Mutations at the predicted interface of a nanobody and a halobacterial repressor-like protein

The surface that the nanobody covered on its target, the PhiH1 repressor-like protein from Halobacteria, consisted of helices and adjoining loops, with acidic side chains lying beside aromatic ones. All structures and binding outcomes described here were computed, not measured.

Target sequence: MSTAEPIMDADDMRDADWAILEVLREGRANAPLIAEQAGYSAQYVRERLGRLKQDDIVEPLGHGMYAINPEEIPNREDGDA

Starting nanobody sequence: QVQLVESGGGLVQAGGSLRLSCAASGSVSNFGLMGWYRQAPGKQREVVATSDSDGITYYADSVKGRFTISRDNDKNTVDLQMNNLKPEDTADYYCRARQFDSSRPVPYYWGQGTQVTVSS

The predicted pose of the binder on its target:
């Protein structure tokens, strides 16, 4: 997000979004790997990755790989990762 | 400290049923994602079923229609009802759960596992 567009905050994040980010904290990954580690279907993971990408929380690296953008992660009320 | 304790594993004949239960110890009340994983000898650990606090459930294709995950947030438990068991369901079954902690990231917690053996 480079401008004043609305951004997901912590209350907009679903459980799956947090699970995806925890996988990506350990390194870049594609949807099948994220799904295996997070315990969701790859299809659902791709859906959530699209939403996270829309808000620049994750960055696509090509070839289906994603990385976390830590400056954009919503902060839950009293703290973050 | 959160500890997950599985129960309900054992030896059962093919076609039978087992119910696995996973209870969290300690002062925990808000689990997000909870689920069951399994690992057969010589194979990678695989997801069996998950349930999150947003109402999303997931089942591996190999267990769909036979297994049912359920959770009780008041008791901090997650159960796996396994029906029509097959020899290929033989594995160590692990409970996994995560709670949100607004002050720091929280890793997934794993149970120590419970063995399920399905004889033909």
């Amino acid at each position: 997000m480079s401008t004043a567009e609305p951004i997901m905050d912590a209350d907009d994040m679903r459980d799956a979004d947090w699970a995806i980010l925890e996988v990506l904290r350990e390194g870049r990954a594609n949807a099948p790997l994220i799904a295996e580690q997070a315990g969701y279907s790859a299809q659902y993971v791709r859906e959530r990755l699209g939403r996270l990408k829309q808000d620049d929380i994750v960055e696509p690296l090509g070839h289906g790989m994603y990385a976390i953008n830590p400056e954009e992660i919503p902060n839950r009320e009293d703290g973050d990762a | 400290q959160v500890q997950l304790v599985e129960s309900g594993g054992g030896l059962v004949q093919a076609g039978g049923s087992l119910r696995l239960s996973c209870a969290a110890s300690g002062s925990v009340s808000n689990f997000g994602l909870m689920g069951w994983y399994r690992q057969a000898p010589g194979k990678q650990r695989e997801v069996v079923a998950t349930s999150d606090s947003d109402g999303i459930t997931y089942y591996a294709d190999s267990v769909k229609g036979r297994f049912t995950i359920s959770r009780d947030n008041d008791k901090n438990t997650v159960d796996l009802q396994m029906n029509n068991l097959k020899p290929e369901d033989t594995a160590d079954y692990y409970c996994r759960a995560r709670q949100f902690d607004s002050s720091r990231p929280v890793p997934y917690y794993w149970g120590q596992g419970t063995q399920v053996t399905v004889s033909s």

Residues were numbered sequentially along each chain, not by an antibody scheme. Each variant was made from, and compared with, the best design so far, called the baseline. Mutated residues belonged to the nanobody, and their contact partners to the target.

The first variant combined aspartate 52 to phenylalanine, arginine 96 to isoleucine and phenylalanine 100 to lysine. Asp52 in CDR2 had hydrogen-bonded to Tyr40 and lain against the like-charged Asp15. In CDR3, Arg96 had grazed Gln37, Ala38 and Gly39, and Phe100 had rested on Asp15 and Trp18. The set was predicted to be deleterious. No reliable binding pose emerged, and no single mutation could be blamed.

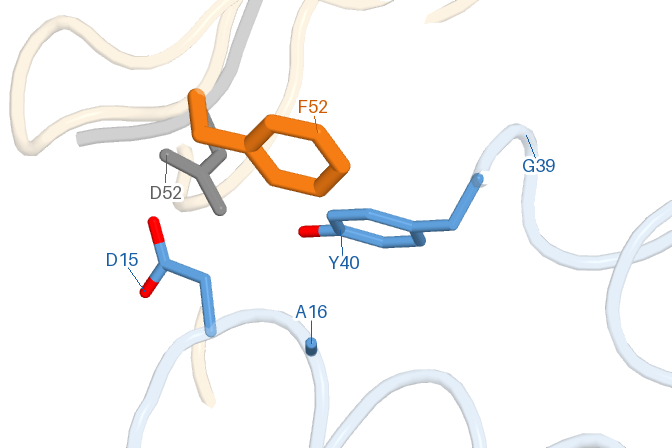
Aspartate 52 to phenylalanine, overlaid on the baseline pose near Asp15 and Tyr40, with the old side chain gray, the new one orange and target residues blue. In every panel, a dashed line is a polar contact in that particular model; the discussion ignores those that don't recur across predictions.

Aspartate 52 to tryptophan was next joined by serine 53 to asparagine and arginine 98 to asparagine. Ser53 had hydrogen-bonded to Asp15 through both side chain and backbone, and Arg98 in CDR3 had formed a salt bridge with Glu22. The calculation disfavored this variant and left its placement uncertain, possibly because several polar contacts were disturbed at once.

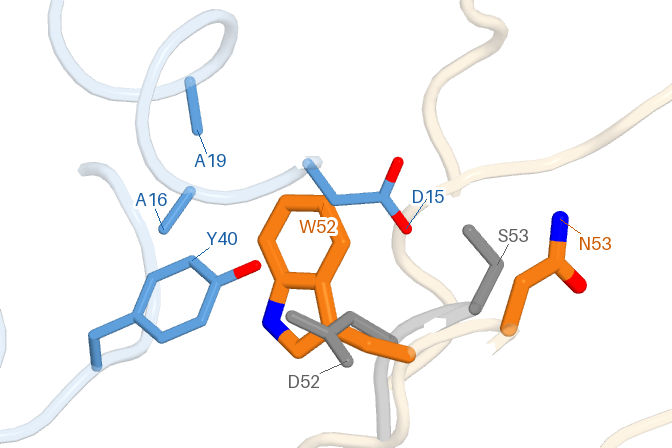
Aspartate 52 to tryptophan and serine 53 to asparagine, overlaid on the baseline pose near target Asp15 and Tyr40.

Serine 102 to arginine altered a CDR3 residue with no consistent target contact. It was predicted to be neutral and was not kept. The pose shifted, the backbone of Arg102 hydrogen-bonded to Trp18, and the nanobody's Pro105 met the same ring, without a net gain.

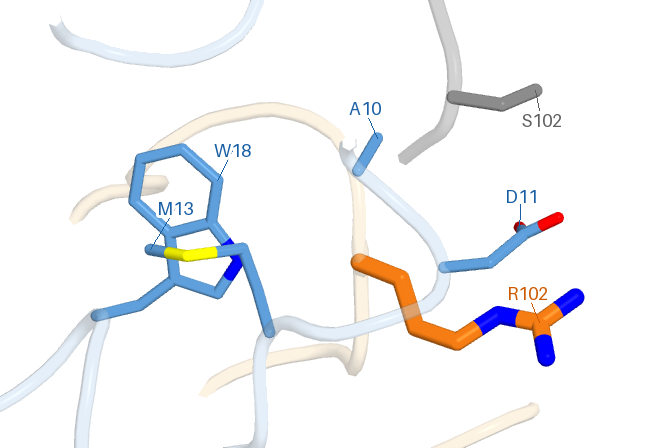
Serine 102 to arginine near target Asp11 and Trp18, with the old nanobody overlaid on the new pose.

Another variant carried serine 53 to isoleucine, tyrosine 58 to phenylalanine and phenylalanine 100 to tryptophan. Ser53 and Phe100 had both contacted Asp15, while Tyr58 in CDR2 had lain against Tyr40 and Ser41. It came out behind in the prediction, with no dependable pose. Losing the serine hydroxyl was one plausible cause.

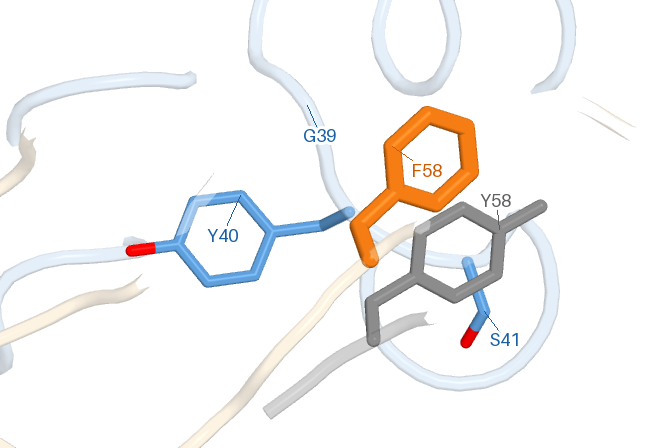
Tyrosine 58 to phenylalanine beside target Gly39, Tyr40 and Ser41.

Isoleucine 56 to leucine changed a CDR2 residue nestled against Tyr40 and Tyr44. The mutation was predicted to destabilize the complex, and the nanobody could no longer be placed with confidence. Because the two residues are isomers, the tyrosines probably selected for shape as well as hydrophobicity.

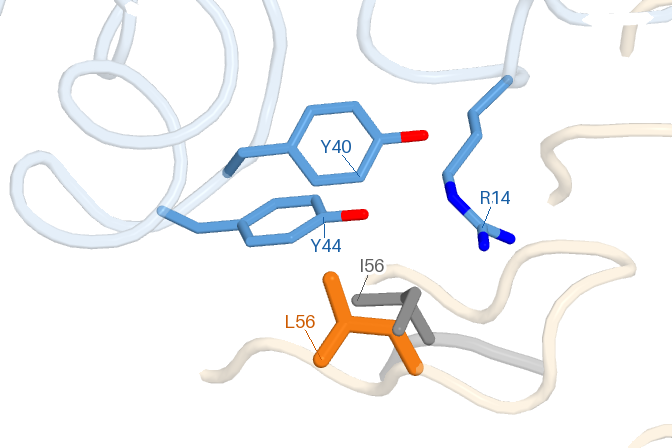
Isoleucine 56 to leucine beside target Arg14, Tyr40 and Tyr44.

Threonine 50 to serine was combined with aspartate 52 to phenylalanine and arginine 98 to leucine. Thr50 in CDR2 had hydrogen-bonded to the Gly39 backbone, and the other two had engaged Tyr40 and Glu22, respectively. The combination was disfavored by the calculation and gave no trustworthy pose. Serine preserved the hydroxyl, but the other replacements removed polar groups, which may have mattered more.

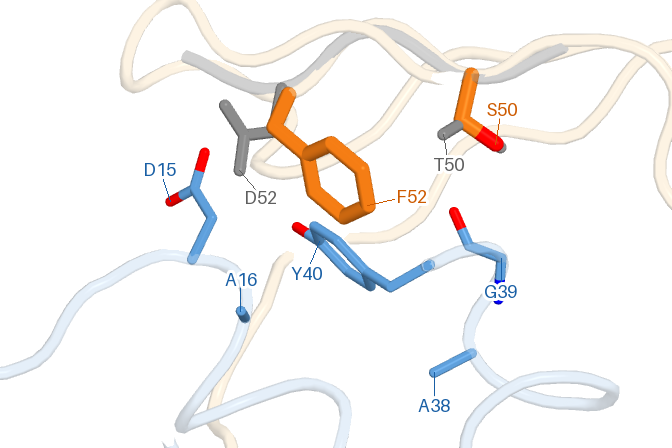
Aspartate 52 to phenylalanine and threonine 50 to serine, overlaid on the baseline pose near target Asp15, Gly39 and Tyr40.

Serine 53 to lysine put a positive charge on the residue that had hydrogen-bonded to Asp15. The predicted effect was deleterious, and the pose was unresolved. Together with the asparagine and isoleucine variants, this suggested that a small hydroxyl suited the site better than a larger group, even one of complementary charge.

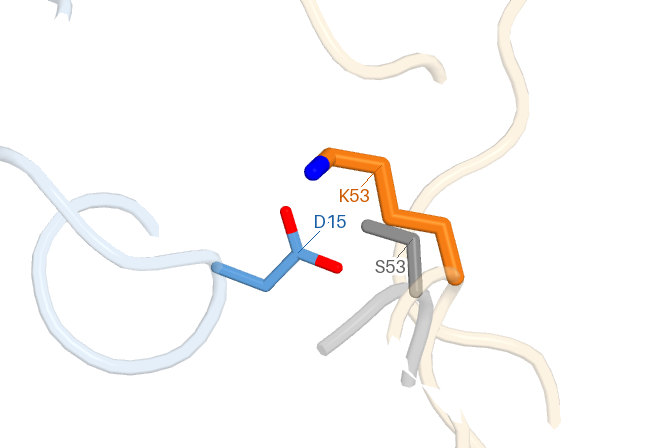
Serine 53 to lysine, overlaid on the baseline pose beside target Asp15.

Aspartate 52 to glycine, tyrosine 58 to aspartate and phenylalanine 100 to leucine replaced two neighbors of Tyr40 and one of Trp18. This variant fell behind in the prediction and lacked a clear binding mode. All three residues became smaller, which probably reduced packing against the target's rings.

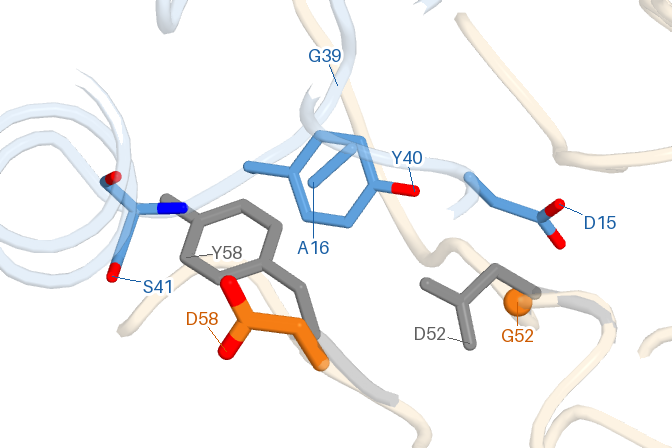
Tyrosine 58 to aspartate and aspartate 52 to glycine, overlaid on the baseline pose near target Asp15, Tyr40 and Ser41.

Aspartate 52 to arginine was tested with isoleucine 56 to methionine and serine 103 to threonine. The first two residues had contacted Tyr40, whereas Ser103 in CDR3 had only brushed Gly79. The mutations were predicted to destabilize the complex, and no credible pose was found. Any attraction between Arg52 and the target's Asp15 was apparently insufficient.

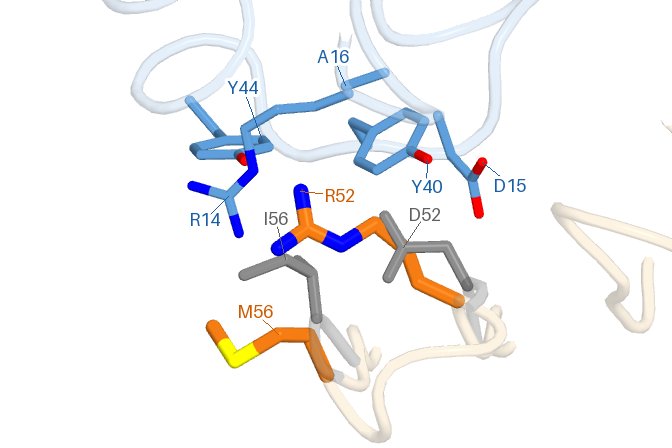
Aspartate 52 to arginine and isoleucine 56 to methionine, overlaid on the baseline pose near target Asp15, Tyr40 and Tyr44.

Arginine 96 to tyrosine replaced the side chain that had skimmed Gln37, Ala38 and Gly39. It was predicted to be beneficial and entered the baseline. Tyr96 made no persistent target contact, but the nanobody's Tyr108 gained a hydrogen bond to Glu22. The benefit may have been indirect, through the positioning of CDR3.

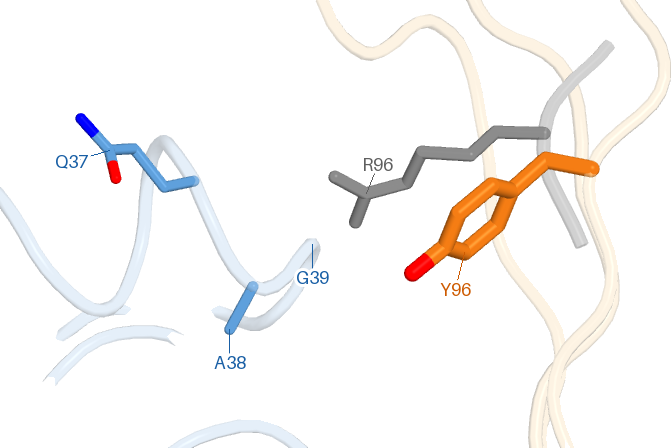
Arginine 96 to tyrosine near target Gln37, Ala38 and Gly39.

Leucine 33 to glutamine changed a CDR1 residue that had leaned on Tyr40. The calculation strongly favored it, and it was carried forward. Gln33 kept that contact and added hydrogen bonds to the backbone of Ala38 and Gly39, where a helix gave way to a loop. Its amide probably satisfied backbone groups that leucine could not. Elsewhere, the nanobody's Phe100 reached Ala19, and its Tyr108 lost the bond to Glu22.

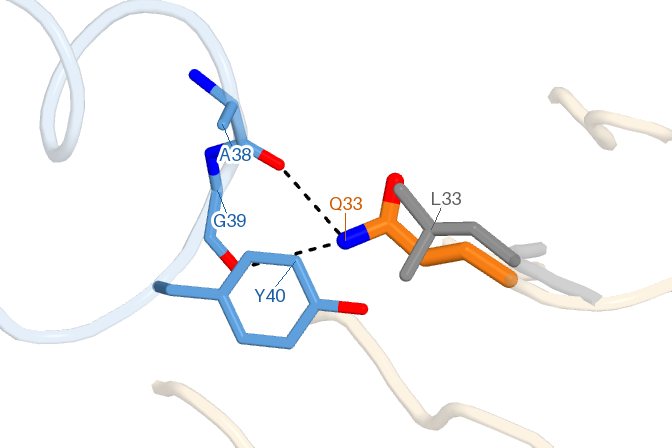
Leucine 33 to glutamine beside target Ala38, Gly39 and Tyr40.

Glutamine 33 to tyrosine was then combined with serine 103 to aspartate and valine 106 to asparagine. Gln33 had bonded to Ala38 and Gly39, the Ser103 backbone now bonded to Arg25, and Val106 in CDR3 lay against Glu22. The variant came out far behind in the prediction. Tyr33 retained the Ala38 bond and Tyr40 contact but lost the Gly39 bond. Asp103 only grazed Asp78, Asn106 made slight contact with Trp18 and Glu22, and the nanobody's Arg98 left Ala19. These losses, and added negative charge near an acidic tail, may all have contributed.

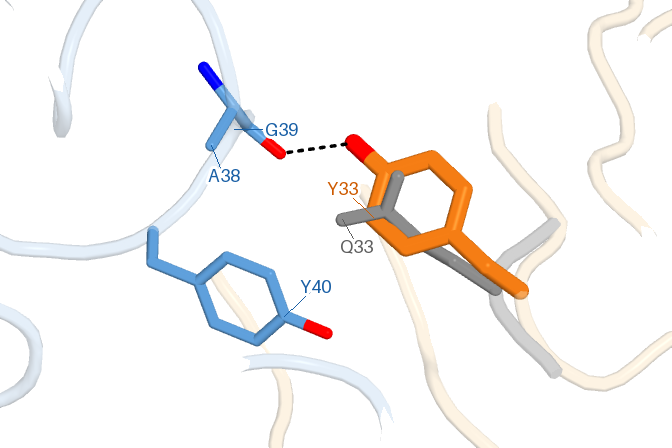
Glutamine 33 to tyrosine beside target Ala38, Gly39 and Tyr40.

Arginine 98 to phenylalanine, aspartate 101 to serine and proline 105 to arginine all fell in CDR3. In this baseline, Arg98 rested on Ala19, Asp101 contacted Arg76 and bonded to it through its own backbone, and Pro105 scarcely reached Glu22. The set was predicted to stabilize the complex and became the baseline. Phe98 lay against Asp15 and Trp18, Ser101 only brushed Arg76, and Arg105 formed a salt bridge with Glu22 despite adjoining the like-charged Arg25. The nanobody also gained hydrogen bonds from Gln33 to Asp15 and Tyr40 and from Arg104 to Arg25, while its Phe100 left Asp15 and Ala19. Aromatic packing and charge pairing plausibly helped, although no mutation was isolated.

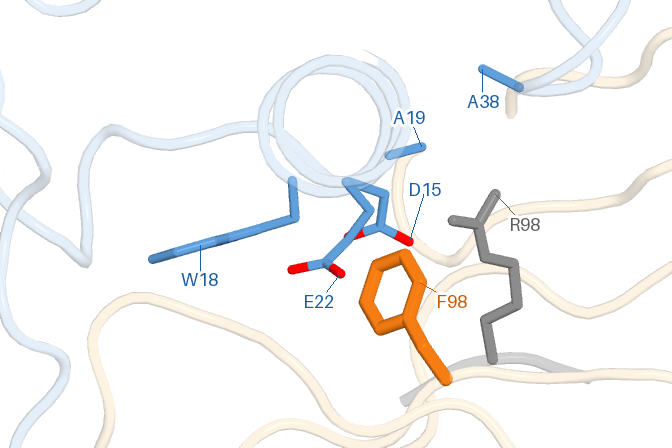
Arginine 98 to phenylalanine among target Asp15, Trp18, Ala19 and Glu22.

Tyrosine 58 to serine, arginine 105 to histidine and tyrosine 108 to methionine followed. Tyr58 had covered Gly39 and Tyr40, and both CDR3 residues had contacted Glu22. The variant was predicted to be strongly deleterious and had no well-defined pose. Removing two rings and the salt bridge probably weakened both sides of the interface.

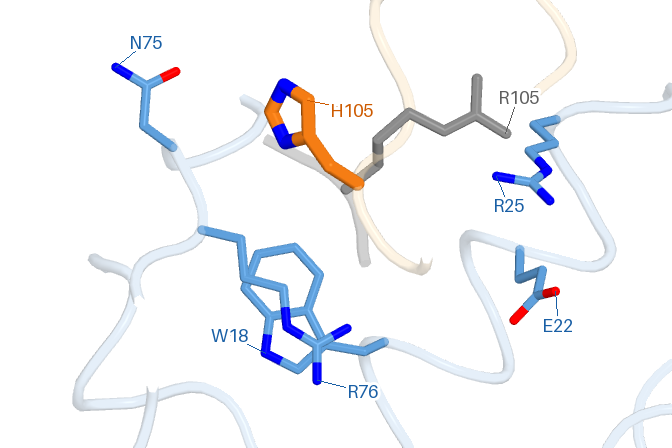
Arginine 105 to histidine near target Trp18, Glu22 and Arg25.

Aspartate 52 to glutamate lengthened the side chain lying between Asp15 and Tyr40 by one methylene. The calculation heavily disfavored it, and the pose became uncertain. Every variant altering this position had fallen behind, suggesting that the hydrogen bond to Tyr40 required the short reach of aspartate.

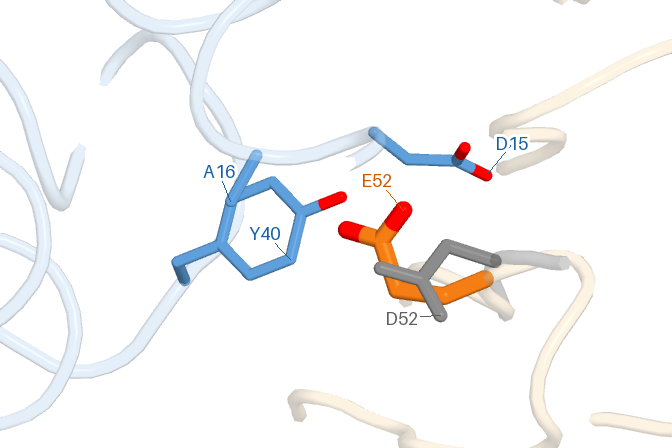
Aspartate 52 to glutamate, overlaid on the baseline pose near target Asp15, Ala16 and Tyr40.

Arginine 105 to phenylalanine replaced the residue that had paired with Glu22 and lain along Arg25. This mutation was predicted to destabilize the complex. Phe105 kept only a glancing contact with Arg25. As the histidine variant had hinted, the salt bridge appeared to be worth the nearby repulsion.

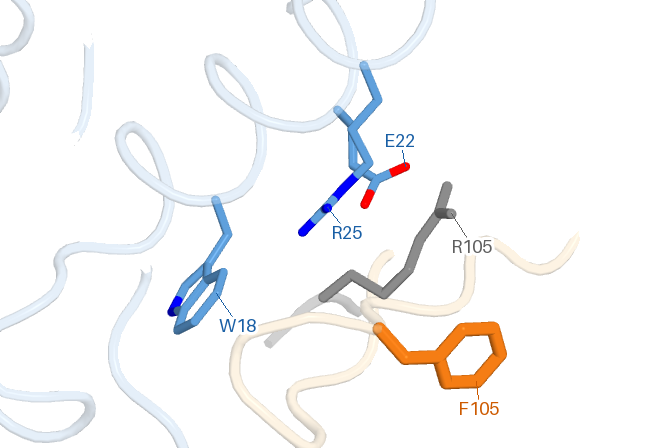
Arginine 105 to phenylalanine near target Trp18, Glu22 and Arg25.

Arginine 104 to proline altered a CDR3 residue that had contacted Ile73 and Asn75, hydrogen-bonded to the Ile73 backbone, and bonded to Arg25 through its own backbone. It came out behind in the prediction. Pro104 preserved the Arg25 bond and still touched Ile73, so the cost probably lay in the lost Ile73 bond and Asn75 contact.

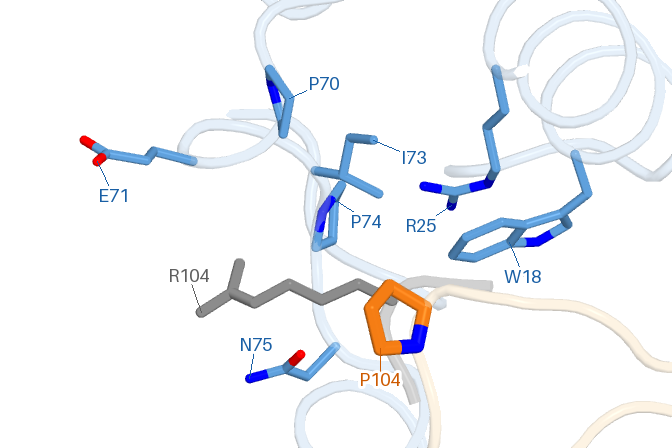
Arginine 104 to proline near target Arg25, Ile73 and Asn75.

The best design therefore carried leucine 33 to glutamine, arginine 96 to tyrosine, arginine 98 to phenylalanine, aspartate 101 to serine and proline 105 to arginine. It came out far ahead of the starting nanobody in the prediction, with a confidently modelled interface.

Final nanobody sequence: QVQLVESGGGLVQAGGSLRLSCAASGSVSNFGQMGWYRQAPGKQREVVATSDSDGITYYADSVKGRFTISRDNDKNTVDLQMNNLKPEDTADYYCYAFQFSSSRRVPYYWGQGTQVTVSS

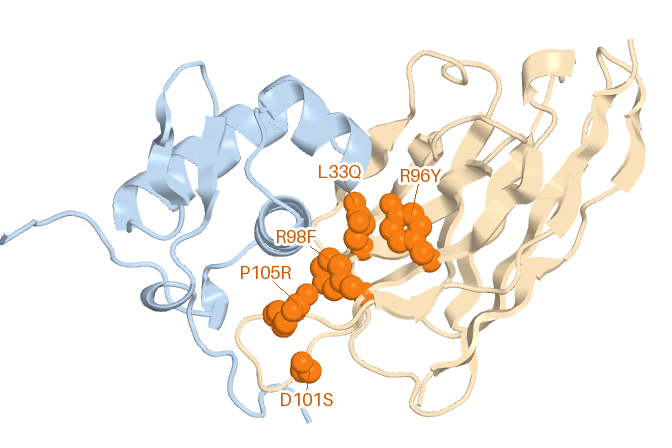
The whole final complex, with the target pale blue, the nanobody pale orange and side chains that differ from the start as orange spheres.

Overall, the predictions favored a close, shape-specific fit around the target's Asp15 and Ala38 to Tyr44. On the nanobody, this meant a hydrogen-bonding amide at 33, a short carboxylate at 52, a small hydroxyl at 53 and isoleucine at 56, with Thr50 and Tyr58 supported less directly. In CDR3, the favored design had tyrosine at 96, placed phenylalanines 98 and 100 on the target's Trp18, and used arginines 104 and 105 to reach the target's Ile73 backbone and Glu22. The calculations argued against removing either arginine, against even conservative changes at 52 and 56, and against adding positive charge at 52 or 53 merely because the target's Asp15 was close.